# Fitting a nanobody to the strands of PCu(A)C

This site poses the problem of a mostly polar surface: β-strands and adjoining loops that display lysines, glutamines and serines among a few hydrophobic side chains. A binder has to make up for the water it strips from those groups. The target was the copper chaperone PCu(A)C from an uncultured Campylobacter species, possibly just one domain of it, and the binder was a 116-residue nanobody.

Target: MIKKSMFIFGLLSSFIFANDIRISDAFAFESPTNSKHGAVFLKIENVGDKDINLIKASSNISDNVELHTHSDENGVIRMIKVDKMTIKAKSSLELKPKHEHIMLLNLKRPITKSTKIQLQLAFDNKSIVTVRNIAIKSR

Starting nanobody: EVQLVESGGGLVQAGGSLGLSCSASGLTGWFNVMGWYRQAPGKQREFVARIIGSDYTDYADTVKGRFTISRDNAKNTVYLQMNSLKPEDTAVYYCSSLDGDENPYWGQGTLVTVSS

Predicted starting complex, target first:
């Protein structure tokens, strides 16, 4: 009865090839008490031969997760919501402070050193990627 | 324990409609991805639809425009509204989920038969 290790075919779906997408250097900062928002920073590497787009992020600690970039309007830097983030073929995109990031709006609780952030990213190639090892850093 | 229980299957004429639901119980974590798969006799199980978070949906090409997935997180229930049904939609429909650590879960299935 060795076949019990055969896994449920399910939502892990043969349509999803996360092999071309690598996530690294994931972290978030601890929140001040009473903070309503948080952010996750990470690096997305596309080792495939076609451009991919990150189109949705979801987290266990917020019901409203947005993709943000900054824009420069007449010398004023603003963080704005975008519908997607493009990672070109054979390239990477670094989401870092004051640049692109994943915004966690209306946090259910402030982020502390004991917080387990679960985060899943959906791409336009039908991939769903779980972000592993999200470090919690002091500000 | 996590349990997914489908309901709403039955016999329907081609061109008709049918609504499926899947009730989840025993949830002890974050269940971000909910979906539906189907298996016709003699065929491999195939993807039908999924919903990620509250409102991001994705469909197999063969059901786009005819099927609608939705969820009610307060009730831990996912729905599949099937319109314009065809005989080739005849299958056992399985509810499925993937939690925040990528653990998969499956229901026992509900049979949908579409008569010509």
């Amino acid at each position: 009865m060795i076949k019990k290790s055969m896994f449920i075919f399910g939502l892990l779906s043969s349509f999803i090839f996360a092999n071309d997408i690598r996530i690294s250097d994931a972290f978030a900062f601890e929140s001040p008490t009473n903070s309503k928002h948080g952010a996750v920073f990470l690096k997305i590497e596309n080792v495939g031969d076609k451009d991919i787009n990150l189109i949705k992020a979801s987290s266990n600690i917020s019901d409203n997760v947005e993709l943000h970039t900054h824009s420069d309007e007449n010398g004023v830097i603003r963080m704005i919501k975008v519908d997607k983030m493009t990672i070109k073929a054979k390239s990477s995109l670094e989401l870092k402070p004051k640049h692109e990031h994943i915004m966690l709006l209306n946090l259910k609780r402030p982020i502390t050193k004991s917080t387990k952030i679960q985060l899943q990213l959906a791409f336009d190639n039908k991939s769903i990627v779980t972000v592993r090892n999200i470090a919690i850093k002091s500000r | 324990e996590v349990q997914l229980v489908e309901s709403g299957g039955g016999l329907v004429q081609a061109g008709g409609s049918l609504g499926l639901s899947c009730s989840a119980s025993g949830l002890t974590g974050w269940f971000n991805v909910m979906g539906w798969y189907r298996q016709a006799p003699g065929k491999q199980r195939e993807f039908v639809a999924r919903i990620i978070g509250s409102d991001y949906t994705d469909y197999a090409d063969t059901v786009k425009g005819r099927f609608t997935i939705s969820r009610d997180n307060a009730k831990n229930t996912v729905y599949l509204q099937m319109n314009s049904l065809k005989p080739e939609d005849t299958a056992v429909y399985y509810c499925s989920s993937l939690d925040g650590d990528e653990n998969p879960y499956w229901g026992q299935g509900t049979l949908v038969t579409v008569s010509s």

Every structure and binding outcome here was computed, and none was measured. Numbering is sequential along each chain rather than by an antibody scheme. Each step was built on, and compared with, the best design so far, called the current lead. Swaps always name nanobody residues.

## Step 1: M34F

Per the model, M34F probably boosted affinity. Neither methionine nor phenylalanine at this CDR1 position held a steady target contact, and nanobody D55 lost its salt bridge to target K56, so the contacts did not explain the gain. The larger ring may have supported the loop from within. M34F was carried forward.

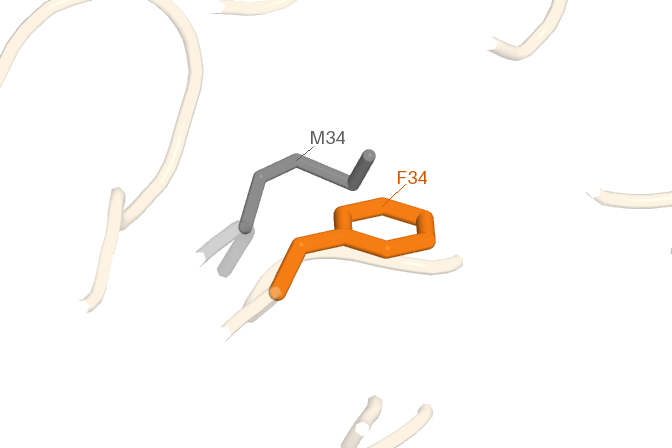
M34F, with no target residue close enough to draw; close-ups show old side chains in gray, new ones in orange and target residues in blue. Each close-up shows one of several predicted models, with close polar atoms joined by dashes; the description keeps to bonds found in a majority of the models.

## Step 2: W30P

Predicted affinity for the W30P variant fell sharply. The CDR1 tryptophan had lain across target S58, S59, N60, Q118 and Q120, and with proline the model could not place the nanobody with confidence. Losing that broad ring was a likely cause, though proline's backbone restriction may have contributed.

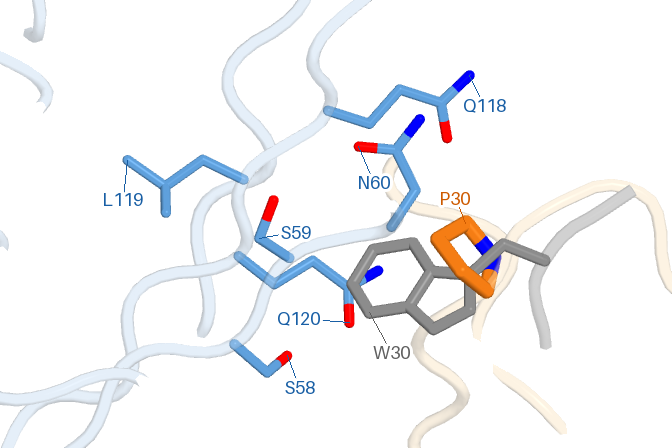
W30P with target S58, S59, N60, Q118, L119 and Q120.

## Step 3: Y105N

Under Y105N, the interaction was predicted to be disfavoured. Neither residue at this CDR3 position touched the target consistently. Nanobody N32 gained a hydrogen bond to target S58, while nanobody D101 lost one to target Q118, suggesting that tyrosine had helped position the loop.

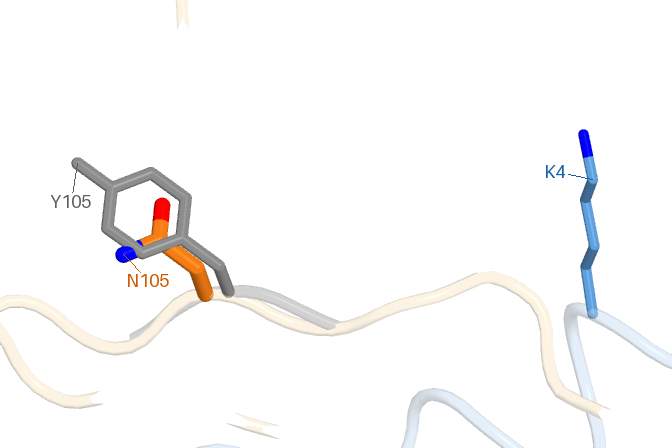
Y105N with target K4.

## Step 4: D55V

The model suggested that D55V lowered affinity. The CDR2 aspartate had only grazed target K56, and valine made no lasting contact. Nanobody E102 also lost its hydrogen bond to the target T130 backbone. An acid near lysine may have helped even without a steady salt bridge.

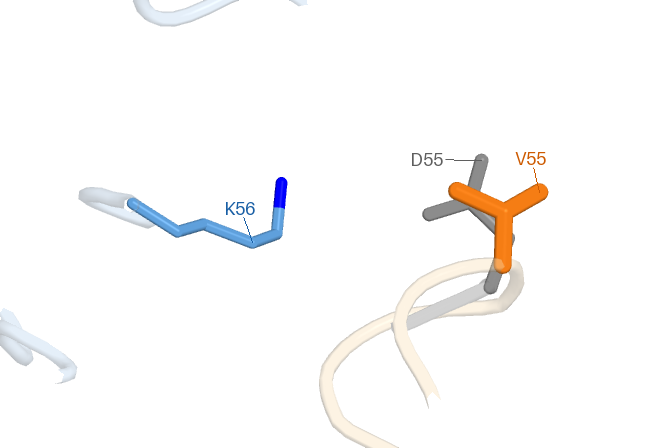
D55V with target K56.

## Step 5: R50P

Predicted affinity for R50P stayed about the same. The CDR2 arginine had hydrogen-bonded to the target K126 backbone and rested against K126 and I128, whereas proline merely brushed I128. The nanobody shifted, and its E102 lost hydrogen bonds to target T130. New backbone hydrogen bonds, from nanobody L98 and G100 to target Q120 and Q118 respectively, may have compensated. The current lead kept arginine.

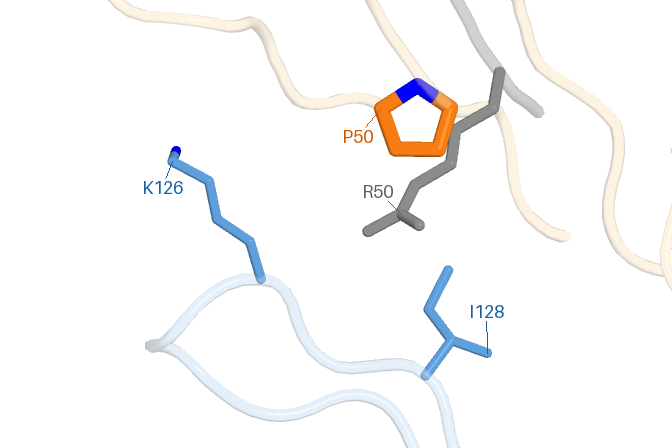
R50P with target K126 and I128.

## Step 6: L98Y

With L98Y, the modelled interaction was strongly disfavoured. Light contact between this CDR3 leucine and target Q120 gave way to light contact between tyrosine and target I128. The pose moved, and nanobody D99 and D101 lost their hydrogen bonds to target Q120 and Q118. The rigid ring probably fitted poorly here.

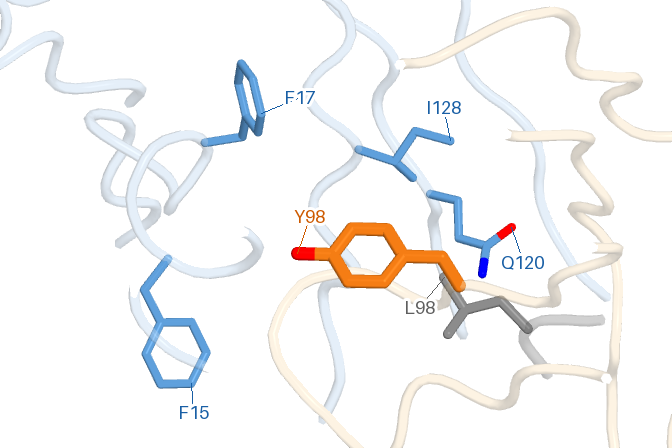
L98Y with target F15, F17, Q120 and I128.

## Step 7: D99Q

According to the model, D99Q probably lowered affinity. The CDR3 aspartate had hydrogen-bonded through its backbone to target Q120, while glutamine only skimmed target R132. The nanobody repositioned, and its D101 lost both the salt bridge to target K116 and the hydrogen bond to Q118. Since the original bond used the backbone, the aspartate side chain may have mattered by shaping the loop.

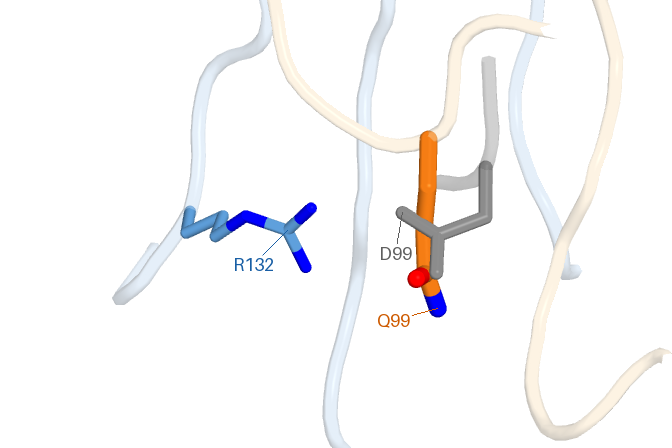
D99Q with target R132.

## Step 8: E102G

Predicted affinity for the E102G variant went up. The CDR3 glutamate had packed against target T130, hydrogen-bonded to it and formed a salt bridge with target R132. Glycine hardly touched either. In the shifted pose, nanobody N32 gained a hydrogen bond to target S58, and nanobody Y56 left target I55. Perhaps glycine relieved loop strain, or glutamate's bonds had not repaid its loss of water. E102G joined M34F in the current lead.

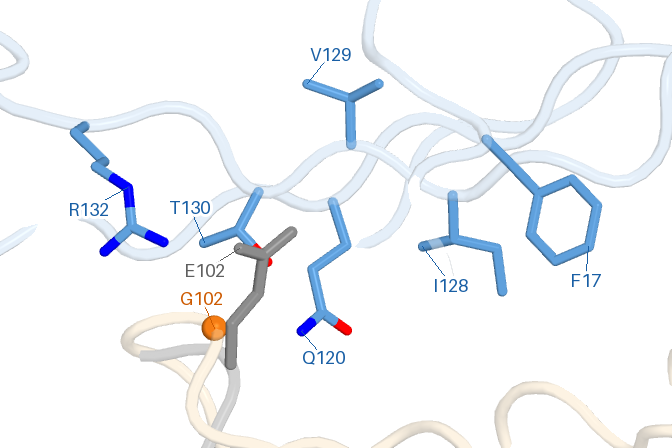
E102G with target F17, Q120, I128, V129, T130 and R132.

## Step 9: I52V

Under I52V, the interaction was predicted to be essentially unaffected, and the swap was not kept. Isoleucine in CDR2 had touched target K56 and I128, while the shorter valine reached only K56. Nanobody V33 also lost I128, but nanobody Y56 regained target I55, possibly balancing the losses.

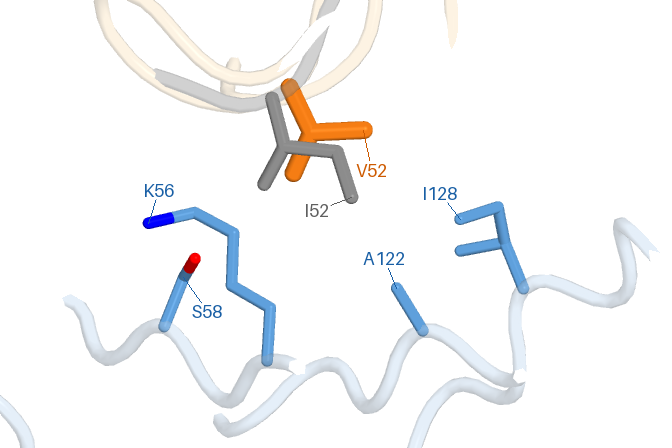
I52V with target K56, S58, A122 and I128.

## Step 10: D58Y

Per the model, D58Y probably left affinity unchanged. Tyrosine preserved this CDR2 position's packing against target K126 but gave up the salt bridge, and nanobody R50 stopped packing on that lysine. A ring alongside lysine's hydrocarbon stem may have served as well as the charge pair. Aspartate stayed.

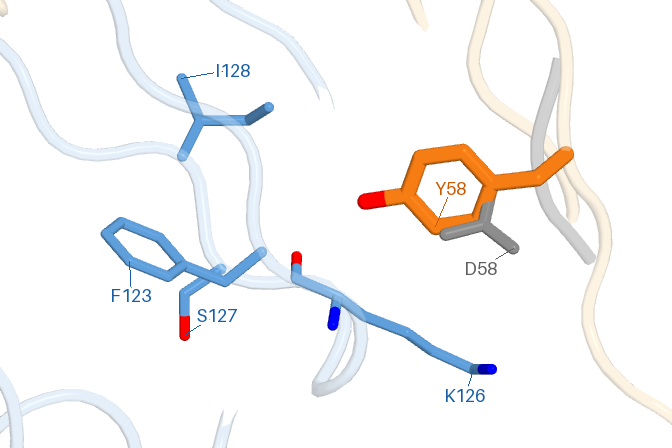
D58Y with target F123, K126, S127 and I128.

## Step 11: Y56H

Predicted affinity for Y56H held roughly steady, so tyrosine remained. Both rings lay against target K56, suggesting that either gave this CDR2 position enough surface. Nanobody D58 lost its salt bridge to target K126 without an evident penalty.

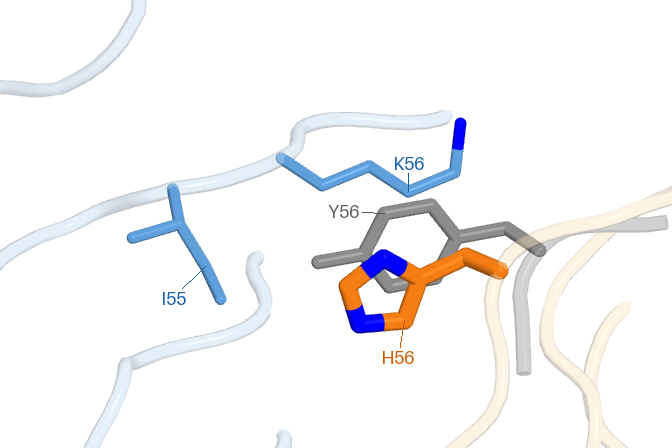
Y56H with target I55 and K56.

## Step 12: Y59S

With Y59S, the modelled interaction was about the same. The CDR2 tyrosine's backbone had hydrogen-bonded to target K126, which serine barely reached. That bond seemed dispensable, but the swap offered no advantage and was dropped.

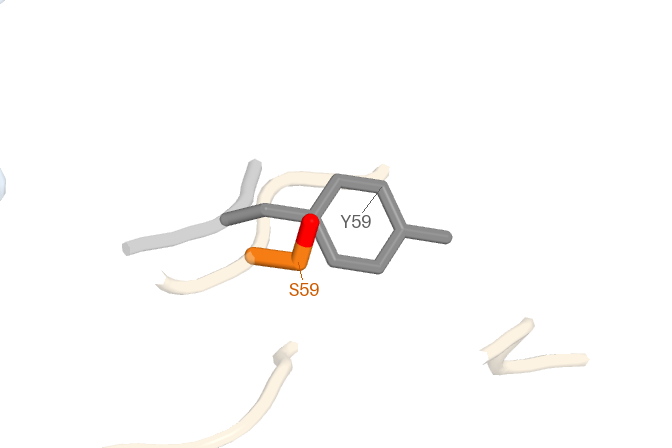
Y59S, with no target residue close enough to draw.

## Step 13: L98M

The model indicated that L98M did not appreciably alter affinity. In the current lead, leucine now packed against target I128, and methionine did likewise. Nanobody R50 added hydrogen bonds to the backbones of target F123 and S127. Flexible methionine apparently fitted where tyrosine had not, but leucine was retained.

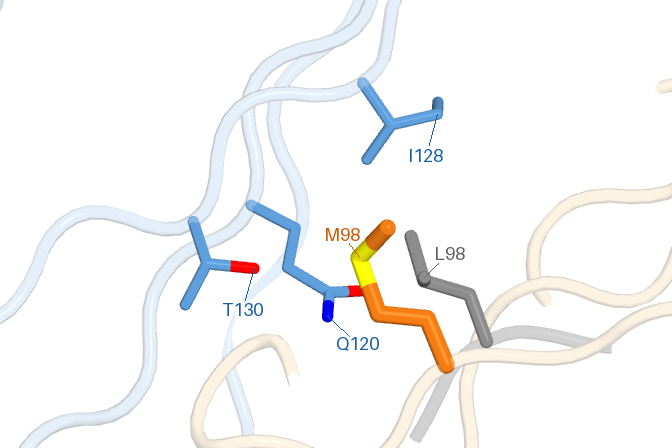
L98M with target Q120, I128 and T130.

## Step 14: G100Y

Predicted affinity for G100Y dropped steeply. The CDR3 glycine had sat lightly against target Q118, Q120 and T130. Tyrosine packed on Q118 and made a backbone hydrogen bond to T130, but the pose changed. Nanobody R50 and I52 lost their packing on target I128, and nanobody D101 lost its salt bridge to target K116. The added bulk probably forced the wider interface out of alignment.

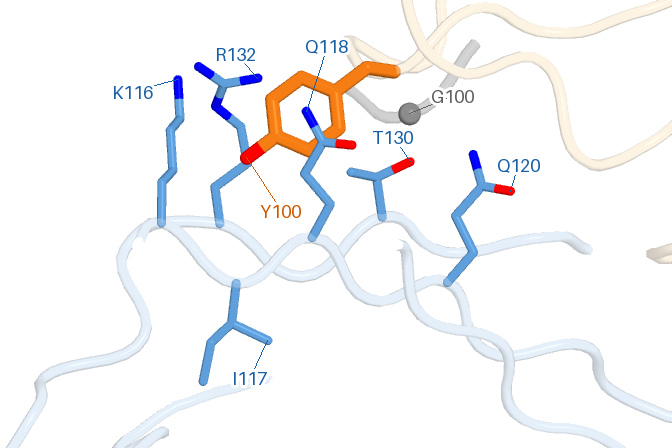
G100Y with target K116, I117, Q118, Q120, T130 and R132.

## Step 15: R50Y

Under R50Y, the interaction was predicted to be favoured, and the swap was kept. Tyrosine maintained arginine's packing on target K126 and I128 without its hydrogen bond to the K126 backbone. Nanobody N32 also lost hydrogen bonds to target S58 and Q120. Proline had removed the same positive charge without a gain, albeit in an earlier lead, so the benefit plausibly involved the ring covering these two side chains.

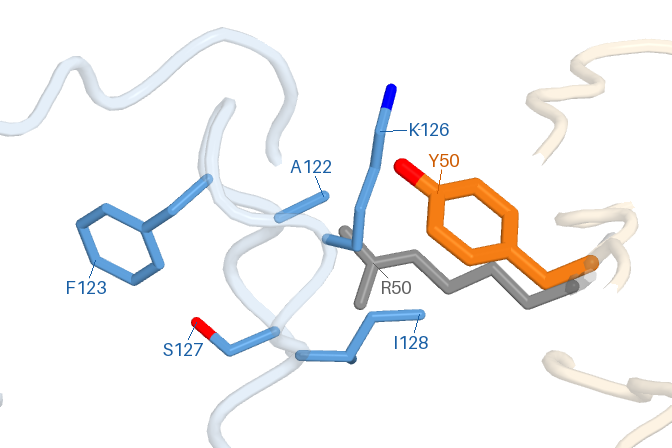
R50Y with target A122, F123, K126, S127 and I128.

## The resulting design

The best design overall was M34F/E102G/R50Y. Its predicted binding was far better than the starting nanobody's, and its interface was modelled with confidence.

Final nanobody: EVQLVESGGGLVQAGGSLGLSCSASGLTGWFNVFGWYRQAPGKQREFVAYIIGSDYTDYADTVKGRFTISRDNAKNTVYLQMNSLKPEDTAVYYCSSLDGDGNPYWGQGTLVTVSS

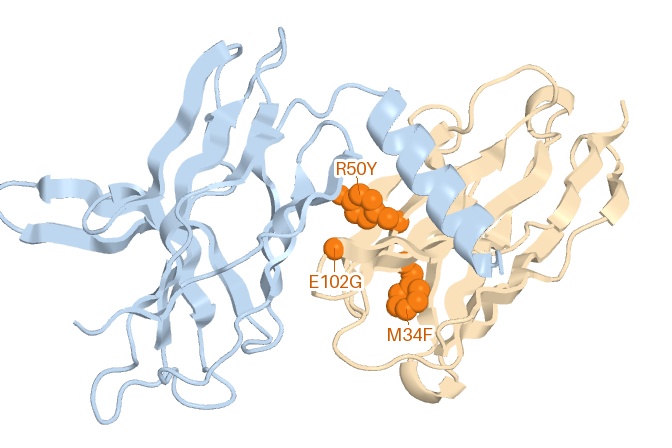
The whole final complex, with the target in pale blue, the nanobody in pale orange and the side chains changed by M34F/E102G/R50Y as orange spheres.

## What this target wants

The predictions favoured broad packing surfaces and a compact CDR3. Nanobody W30 covered the polar patch around target S58, N60 and Q120. Target I128 drew hydrophobic cover from nanobody V33, Y50 and I52, while target K126 was flanked by nanobody F47, Y50 and D58. Against target K56, either tyrosine or histidine served at nanobody position 56.

In CDR3, the model preferred aspartate to glutamine at 99, whose backbone bonded to target Q120, and glycine at 100 and 102. Nanobody D101, never swapped, supplied an acid for target K116 and hydrogen bonds to target Q118 and R132. Position 98 accepted leucine or methionine. Despite little direct contact, nanobody F34, D55 and Y105 each outperformed the alternative tried.

The predictions argued against proline at nanobody position 30, tyrosine at 98 or 100, and preserving salt bridges or hydrogen bonds for their own sake, since every retained swap gave up at least one.